# An antibody Fv against RaiA, substitution by substitution

The starting design was an antibody Fv modelled against the bacterial ribosome-associated translation inhibitor RaiA.

Target sequence: MEMRISARHFELDSAIKSYAEKRLGDIDKYFNRITDAELILTKENYRYTAELILSVPQRKLMAKATDDELTVALDMLSTKIEAQLSKFKEKLKNHRP

Starting design: VH: EVKLEESGGGLVQPGGSMKLSCAASGFNFSGSRSDWVRQSPEKGLEWVAEIDSKLVGGAIHYAESVKGRFTVSRDDSKSSVYLQMNSLRAEDTGIYYCSGMSLRYWGQGTLVTVSA VL: QVVLTQSPGIMSASPGEKVTITCSASSSLSNIYWFQQKPGTSPKLWIYSTSNLFSGVPARFRGSGSGTSYSLTISRMEAEDAATYYCQQSSYLPLTFGGGTKLEIK

Predicted starting complex, target first:
């Protein structure tokens, strides 16, 4: 899956992109109907916020995590989005015509 | 198991130099910020220096009291952080802690005594 | 520089008592951190991001506060809680610690 990654208040380089793809690249296995993915990374003082916005059928899913370490924020984000995708997948099964 | 081990402390005369080392294991050292913090009865806990991960630009900052005299560095291939201390003063006396993952993990400390 | 003022400096509590330690900041902060230190050992992270217990910290501990006023509370004092507690801020450079609160068991 191709994911657009942007950074605010710090430089985005290939090392960050590679780490983010490693931690978040498997979300397709939880739900294969993701049509768009955007990861927004923001640094304010000593805090990193990672926000992932996914376009899925009929809506967008969003997860957000904040930590003093970017790598920890990305790890937390991965866990949160997997939980949301699992929930969304269950709701689609229950409401299919 | 997370582990940080400081070494290199001891007795030094005012105006002297000393280099502290810290070896880390059990966590993502190269992807995280390291700090040096010292402790003395007179000043309590005092943040000394930080060096961030190269992943996020490797920024380095110092407490004003040590700026120009101390140099922090890291070697990610050895999972190690260092503190070069020059022009030491009596006020620099204390236990020096190496800390990793943004002050999450701390070593046991190494004593630095600056005395004539 | 942000000054963190802890109160009280020293206190005693009997087993089972509720304990509250305060940390007042000279500037508004986004978060506060708490460390526990016992004699002869290094500080240990105890509470992060104001209210989250670090791994292994007993559930009797709580953190709260916002802006310039923060606290650490122990719902029921136990002997193992006797230690010095420090608050710490990372909202502004330089990073600063409070002066500590020594908590003793009666």
């Amino acid at each position: 899956m191709e994911m657009r990654i942007s950074a605010r208040h710090f430089e985005l380089d290939s090392a960050i992109k590679s780490y983010a793809e490693k931690r978040l690249g498997d979300i397709d296995k939880y739900f294969n109907r993701i049509t768009d993915a955007e990861l927004i990374l923001t640094k304010e003082n000593y805090r990193y916020t990672a926000e992932l916005i996914l376009s899925v059928p009929q809506r967008k899913l969003m997860a957000k995590a904040t930590d003093d370490e970017l790598t920890v924020a990305l790890d937390m984000l991965s866990t949160k989005i997997e939980a949301q995708l699992s929930k969304f997948k269950e709701k689609l099964k229950n409401h299919r015509p | 198991e997370v582990k940080l081990e400081e070494s290199g402390g001891g007795l030094v005369q005012p105006g002297g130099s000393m280099k502290l080392s810290c070896a880390a294991s059990g966590f993502n050292f190269s992807g995280s910020r390291s700090d040096w913090v010292r402790q003395s009865p007179e000043k309590g806990l005092e943040w000394v220096a930080e060096i961030d991960s190269k992943l996020v630009g490797g920024a380095i900052h110092y407490a004003e009291s040590v700026k120009g005299r101390f140099t922090v560095s890291r070697d990610d291939s050895k999972s190690s952080v260092y503190l070069q201390m020059n022009s030491l003063r009596a006020e620099d006396t204390g236990i020096y802690y190496c800390s990793g993952m943004s002050l999450r993990y701390w070593g046991q400390g190494t004593l630095v005594t600056v005395s004539a | 520089q942000v000054v963190l003022t802890q109160s009280p400096g020293i206190m005693s509590a009997s087993p089972g008592e509720k304990v509250t330690i305060t940390c007042s900041a000279s500037s508004s902060l986004s978060n506060i951190y708490w460390f526990q230190q016992k004699p002869g050992t290094s500080p240990k992270l105890w509470i992060y991001s104001t209210s989250n217990l670090f791994s292994g910290v007993p559930a009797r501990f709580r953190g709260s506060g916002s802006g310039t006023s923060y606290s650490l509370t122990i719902s029921r004092m136990e002997a193992e809680d006797a230690a010095t507690y420090y608050c710490q801020q990372s909202s502004y450079l330089p990073l600063t610690f409070g002066g500590g609160t020594k908590l003793e068991i009666k």

Residues are numbered sequentially along each chain, not by an antibody scheme. No binder was made or assayed, and all structures and outcomes were computed.

The Fv sat across an acidic stretch of the target, Asp67 to Glu69. Heavy-chain Arg104 formed a salt bridge with Asp67, light-chain Tyr33 hydrogen-bonded to Asp68, and heavy-chain Ser32, Arg33, Met101 and Ser102 gathered around Glu69. Both chains enclosed target Tyr46, while heavy-chain Leu55 and Val56 covered a largely hydrophobic patch.

## Heavy-chain leucine 55 to phenylalanine and valine 56 to serine

If tested, this double mutant was expected to come out far behind the running best, the starting design. In CDR-H2, Leu55 had rested against target Ala15 and Ile16, and Val56 against target Tyr48 and Leu70. The mutant could not be placed reliably. A bulky ring might have crowded the patch, or a small polar serine covered it poorly.

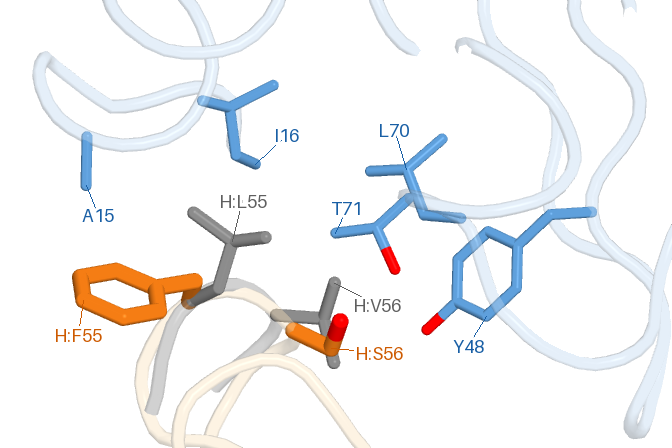
Heavy-chain leucine 55 to phenylalanine and valine 56 to serine, overlaid on the earlier pose, with old side chains gray, new ones orange, and target Ala15, Ile16, Tyr48 and Leu70 blue. Here and below, any dashes link polar atoms that lie close in one sampled model; the discussion ignores those that don't recur across predictions.

## Heavy-chain arginine 33 to glutamate and leucine 55 to phenylalanine; light-chain tyrosine 33 to threonine

Predicted affinity for this mutant fell sharply, and no dependable pose emerged. Heavy-chain Arg33 had touched target Tyr46 and made a backbone hydrogen bond to Glu69, so glutamate there probably faced repulsion. Threonine may have been too short to keep the light-chain bond to target Asp68, and Phe55 remained a suspect.

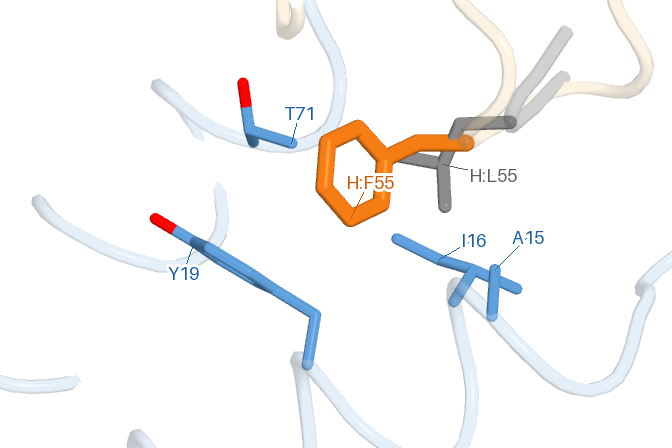
Heavy-chain leucine 55 to phenylalanine beside target Ala15, Ile16 and Tyr19.

## Heavy-chain asparagine 28 to aspartate and arginine 104 to glycine

With these substitutions swapped in, the Fv ended up a much weaker predicted binder, with no settled pose. Asn28 had only grazed target Tyr19 and Thr71, whereas Arg104 had paired with target Asp67. Losing that salt bridge while adding negative charge plausibly suited the acidic surface badly.

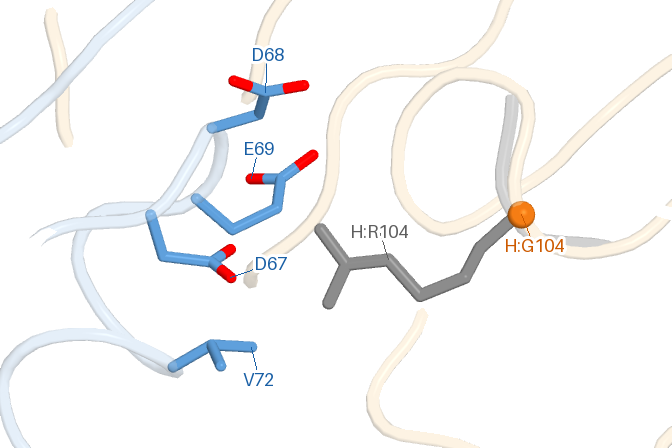
Heavy-chain arginine 104 to glycine, overlaid on the earlier pose near target Asp67, Asp68 and Glu69.

## Heavy-chain serine 32 to tyrosine and methionine 101 to arginine; light-chain asparagine 31 to aspartate

This mutant's affinity was estimated to be higher than that of the running best, and all three substitutions were carried forward. Where heavy-chain Ser32 had met only target Glu69, tyrosine also spread over Thr71, Val72 and Asp75, hydrogen-bonding to the last. Heavy-chain Arg101 traded methionine's packing against target Glu69 and Val72 for a salt bridge with Asp75. Light-chain Asp31 turned a faint contact with target Arg47 into another salt bridge.

The pose also shifted: among other changes, heavy-chain Arg33 left target Tyr46 and paired with Asp68. Broader packing and matched charges probably helped, but no substitution could be credited alone.

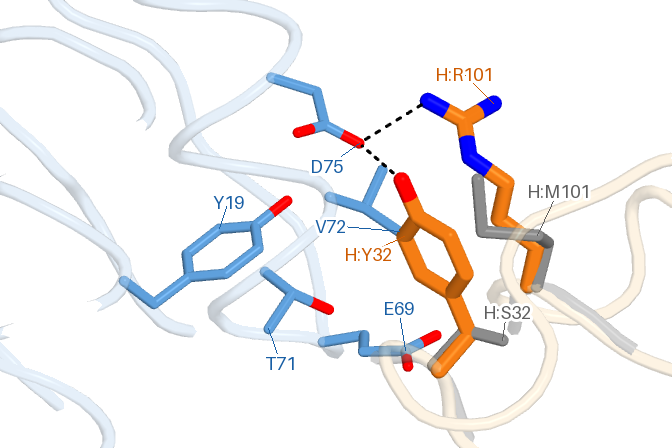
Heavy-chain serine 32 to tyrosine and methionine 101 to arginine near target Glu69, Val72 and Asp75, with the old binder overlaid on the new pose.

## Heavy-chain tyrosine 32 to phenylalanine; light-chain serine 90 to alanine

This pair left predicted affinity about as it was, and was not kept. Each substitution removed a hydroxyl and its hydrogen bond, to target Asp75 and Asp68 respectively, while preserving the packing. Fit therefore seemed to matter more than those bonds.

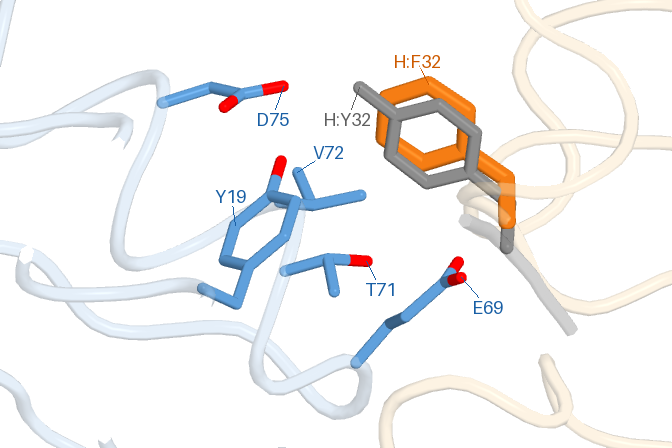
Heavy-chain tyrosine 32 to phenylalanine against target Glu69, Thr71, Val72 and Asp75.

## Heavy-chain tyrosine 32 to tryptophan; light-chain serine 90 to glycine

Against the running best, these substitutions were predicted to leave a far poorer binder, which could not be positioned with confidence. Tryptophan may have overfilled the space tyrosine occupied along target Thr71, Val72 and Asp75. Alternatively, glycine may have loosened CDR-L3 and given up the packing against target Asp68 that serine and alanine both supplied.

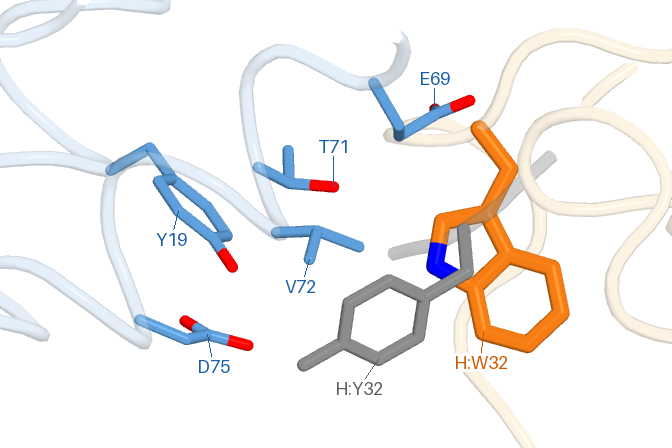
Heavy-chain tyrosine 32 to tryptophan beside target Glu69, Thr71, Val72 and Asp75.

## Heavy-chain valine 56 to threonine; light-chain serine 30 to asparagine and tyrosine 92 to arginine

This mutant was expected to trail the running best by a wide margin if tested. Heavy-chain Val56 had leaned on target Ile16, light-chain Tyr92 had lain against target Asn45, and light-chain Ser30 had brushed target Arg47. Putting a hydroxyl on the hydrophobic patch or losing the aromatic ring could have hurt, but without a reliable pose the cause stayed open.

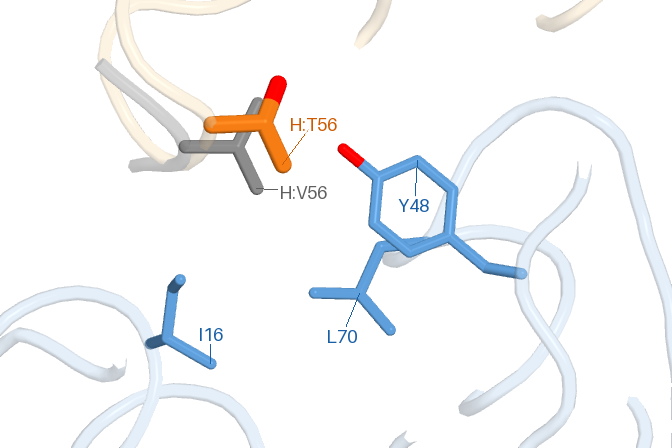
Heavy-chain valine 56 to threonine among target Ile16, Tyr48 and Leu70.

## Heavy-chain arginine 33 to serine; light-chain aspartate 31 to phenylalanine

Predicted affinity for this mutant dropped steeply, and its placement was uncertain. Each substitution removed the binder's half of a salt bridge, to target Asp68 and Arg47 respectively. This suggested that at least one charge pair mattered, although phenylalanine's bulk could also have interfered.

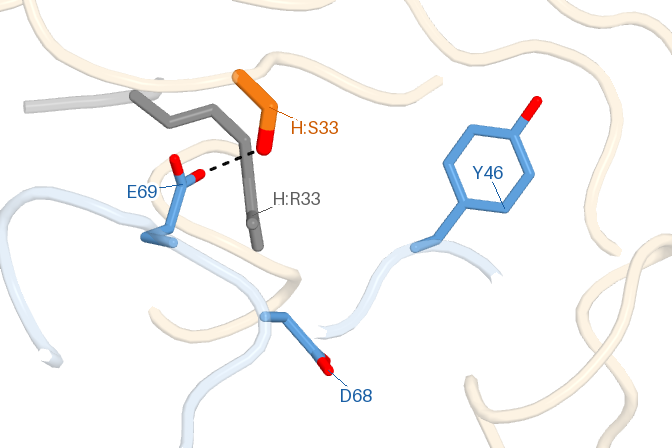
Heavy-chain arginine 33 to serine near target Tyr46, Asp68 and Glu69.

## Heavy-chain glycine 31 to asparagine and serine 34 to methionine

Swapping in this pair gave a stronger predicted binder, which became the running best. Asn31 kept glycine's backbone hydrogen bond to target Thr71 and added packing against target Tyr19, a plausible source of the gain. Neither serine nor methionine at position 34 touched the target steadily, though an indirect effect on CDR-H1 remained possible.

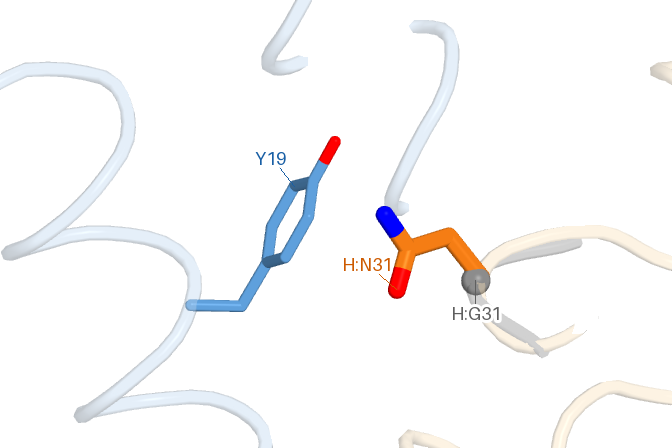
Heavy-chain glycine 31 to asparagine beside target Tyr19.

## Heavy-chain asparagine 31 to leucine; light-chain serine 30 to asparagine and serine 91 to threonine

This mutant's affinity was estimated to be close to that of the running best, which stayed in place. Heavy-chain Leu31 kept the contacts with target Tyr19 and Thr71, suggesting that asparagine's amide was dispensable. Light-chain Asn30 touched target Arg47 without serine's hydrogen bond, while light-chain Thr91 added packing against target Asn45 and Arg47. Heavy-chain Val56 lost touch with target Leu70, so gains and losses may have cancelled.

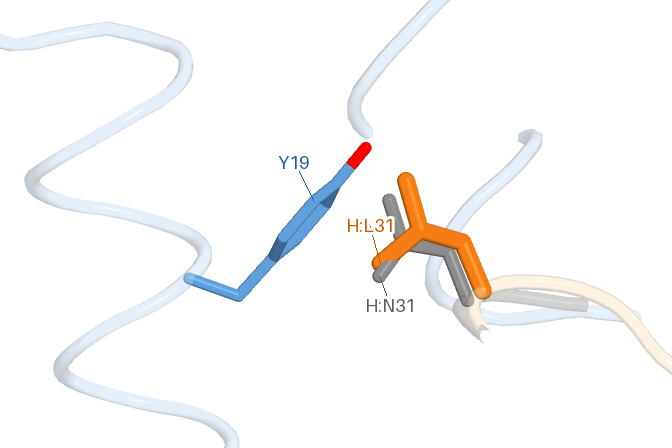
Heavy-chain asparagine 31 to leucine beside target Tyr19.

## Heavy-chain serine 102 to tyrosine; light-chain aspartate 31 to serine

These substitutions greatly weakened predicted affinity and left no trustworthy pose. Heavy-chain Ser102 had hydrogen-bonded to target Asp67, Asp68 and Glu69, in a niche probably too tight for tyrosine. The light-chain substitution also removed a charge partner of target Arg47, so either could have been responsible.

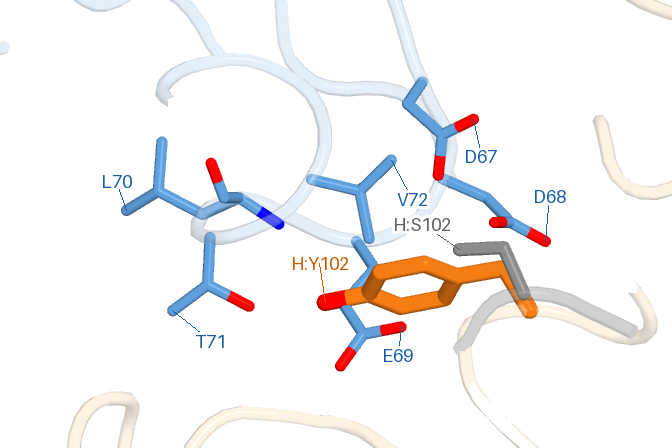
Heavy-chain serine 102 to tyrosine, overlaid on the earlier pose along target Asp67 to Val72.

## Heavy-chain arginine 101 to glutamine; light-chain serine 30 to aspartate and serine 91 to arginine

Against the running best, this trio was predicted to make a better binder, and it was carried forward. Light-chain Asp30 replaced a hydrogen bond to target Arg47 with a salt bridge and packing. Light-chain Arg91 kept the backbone-to-backbone bond with target Tyr46 and also lay against Asn45 and Arg47.

Heavy-chain Gln101 gave up the salt bridge to target Asp75 and only skimmed Glu69 and Val72. Nearby, heavy-chain Arg104 gained contact with target Val72, and heavy-chain Ser102 lost its bond to target Asp68. The closer hold around Arg47 may have outweighed these losses.

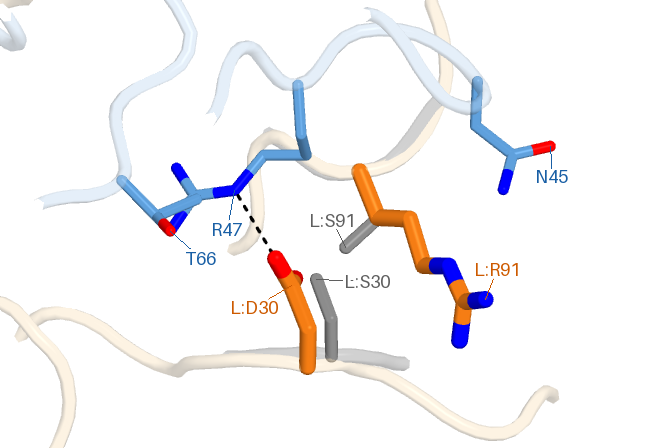
Light-chain serine 91 to arginine and serine 30 to aspartate around target Asn45, Arg47 and Thr66.

## Heavy-chain glutamine 101 to isoleucine; light-chain aspartate 30 to glutamate and serine 49 to asparagine

In a test, this mutant was expected to finish about level with the running best, and it was not adopted. Heavy-chain position 101 stayed marginal. Light-chain Glu30 retained the salt bridge with target Arg47 but approached the like charge of Glu44, while light-chain Asn49 gained a hydrogen bond to the backbone of target Thr66. Heavy-chain Tyr32 lost a bond to target Tyr19, and heavy-chain Arg104 its packing against target Val72. These effects appeared to balance.

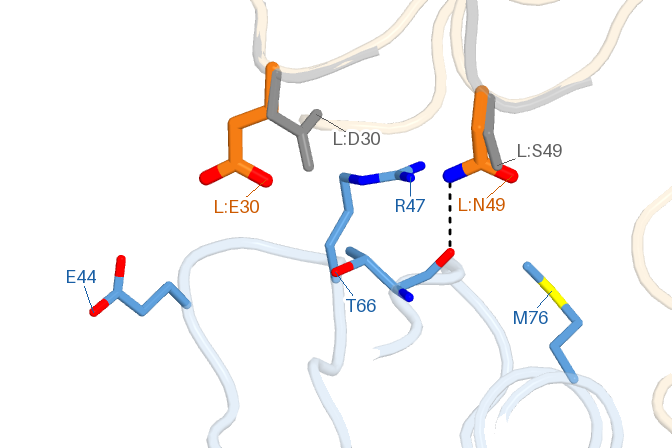
Light-chain aspartate 30 to glutamate and serine 49 to asparagine near target Glu44, Arg47 and Thr66.

## Heavy-chain arginine 33 to lysine and serine 102 to alanine; light-chain serine 90 to leucine

Predicted affinity for this mutant fell a long way, and no credible pose was found. Lysine kept the charge but perhaps not arginine's geometry at target Asp68. Alanine lacked the hydroxyl that had bonded to target Asp67 and Glu69, and leucine put nonpolar bulk where serine had bonded to target Arg47 and Asp68. Any of these could have disrupted the polar network.

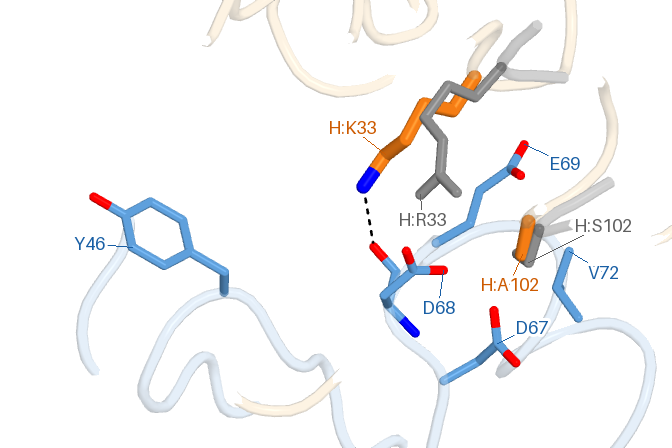
Heavy-chain arginine 33 to lysine and serine 102 to alanine beside target Asp67, Asp68 and Glu69.

## Light-chain serine 90 to glutamine and arginine 91 to leucine

With this pair swapped in, the Fv ended up a far weaker binder in the prediction. Gln90 still bonded to target Asp68 but no longer to Arg47. Leu91 kept its contacts with target Tyr46 and Arg47 but lost Asn45. Light-chain Tyr33 also stopped packing against target Arg47, although heavy-chain Ser102 regained its bond to target Asp68. A looser hold around Arg47 was a plausible cause, but these modest changes did not fully explain so large a drop.

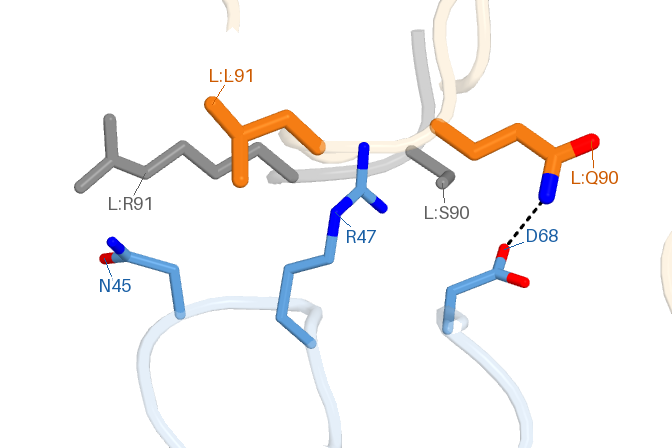
Light-chain serine 90 to glutamine and arginine 91 to leucine near target Asn45, Arg47 and Asp68.

## Heavy-chain leucine 55 to serine and serine 102 to tyrosine; light-chain aspartate 30 to serine

This mutant's affinity was estimated to be far below that of the running best, and its pose was unresolved. Heavy-chain Leu55 had covered target Ala15 and Tyr19, and light-chain Asp30 had paired with target Arg47. Serine probably replaced neither fully, and heavy-chain Tyr102 may again have crowded the acidic stretch.

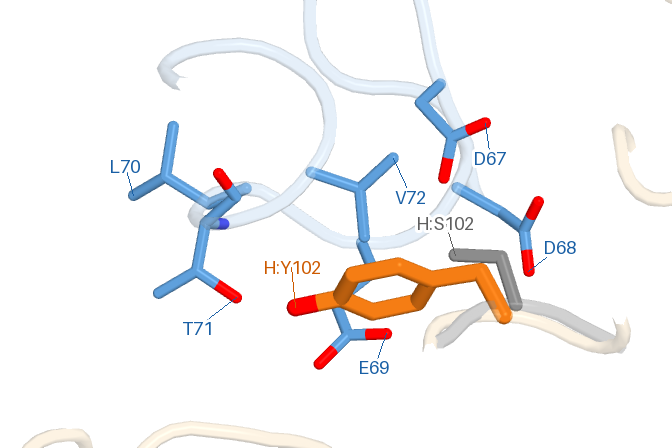
Heavy-chain serine 102 to tyrosine, superimposed on the earlier pose beside target Asp67 to Val72.

## The overall best design

The overall best was the mutant that introduced heavy-chain Gln101 with light-chain Asp30 and Arg91. It also carried heavy-chain Asn31, Tyr32 and Met34 and light-chain Asp31. Its interface was confidently modelled, and it was predicted to bind far better than the start.

Final design: VH: EVKLEESGGGLVQPGGSMKLSCAASGFNFSNYRMDWVRQSPEKGLEWVAEIDSKLVGGAIHYAESVKGRFTVSRDDSKSSVYLQMNSLRAEDTGIYYCSGQSLRYWGQGTLVTVSA VL: QVVLTQSPGIMSASPGEKVTITCSASSSLDDIYWFQQKPGTSPKLWIYSTSNLFSGVPARFRGSGSGTSYSLTISRMEAEDAATYYCQQSRYLPLTFGGGTKLEIK

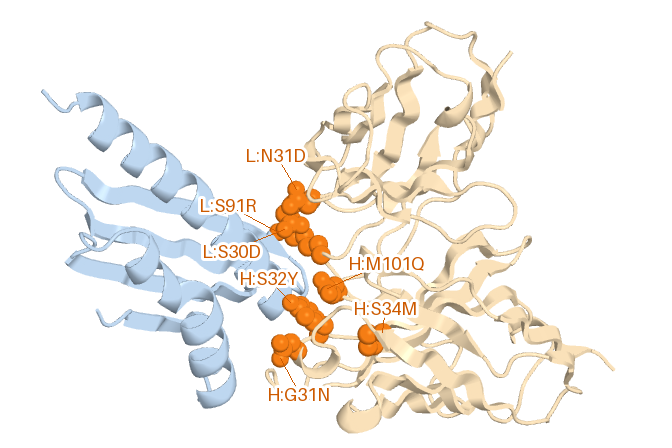
The whole final complex, with the target pale blue, the binder pale orange and side chains that differ from the start as orange spheres.

## What RaiA wanted from a binder

Because substitutions always came in groups, each positional preference was an inference. At target Asp67 to Glu69, the predictions favored positive charges and small hydrogen-bond donors: heavy-chain Arg33, Arg104 and Ser102. At target Arg47 they favored acidic side chains at light-chain positions 30 and 31, beside a residue at 91 that also reached target Asn45.

For packing, they favored tyrosine or phenylalanine at heavy-chain position 32, asparagine or leucine at 31 against target Tyr19, and the aliphatic heavy-chain Leu55 and Val56 on the hydrophobic patch. Light-chain position 90 did best with serine or alanine, while heavy-chain position 101 tolerated varied chemistry.

The predictions argued against removing the charge partners of target Asp67, Asp68 or Arg47, and against making heavy-chain position 55 or 56 polar. They also disfavored combinations that put glycine or a large residue at light-chain position 90, or that enlarged heavy-chain positions 32, 55 and 102 to tryptophan, phenylalanine and tyrosine respectively.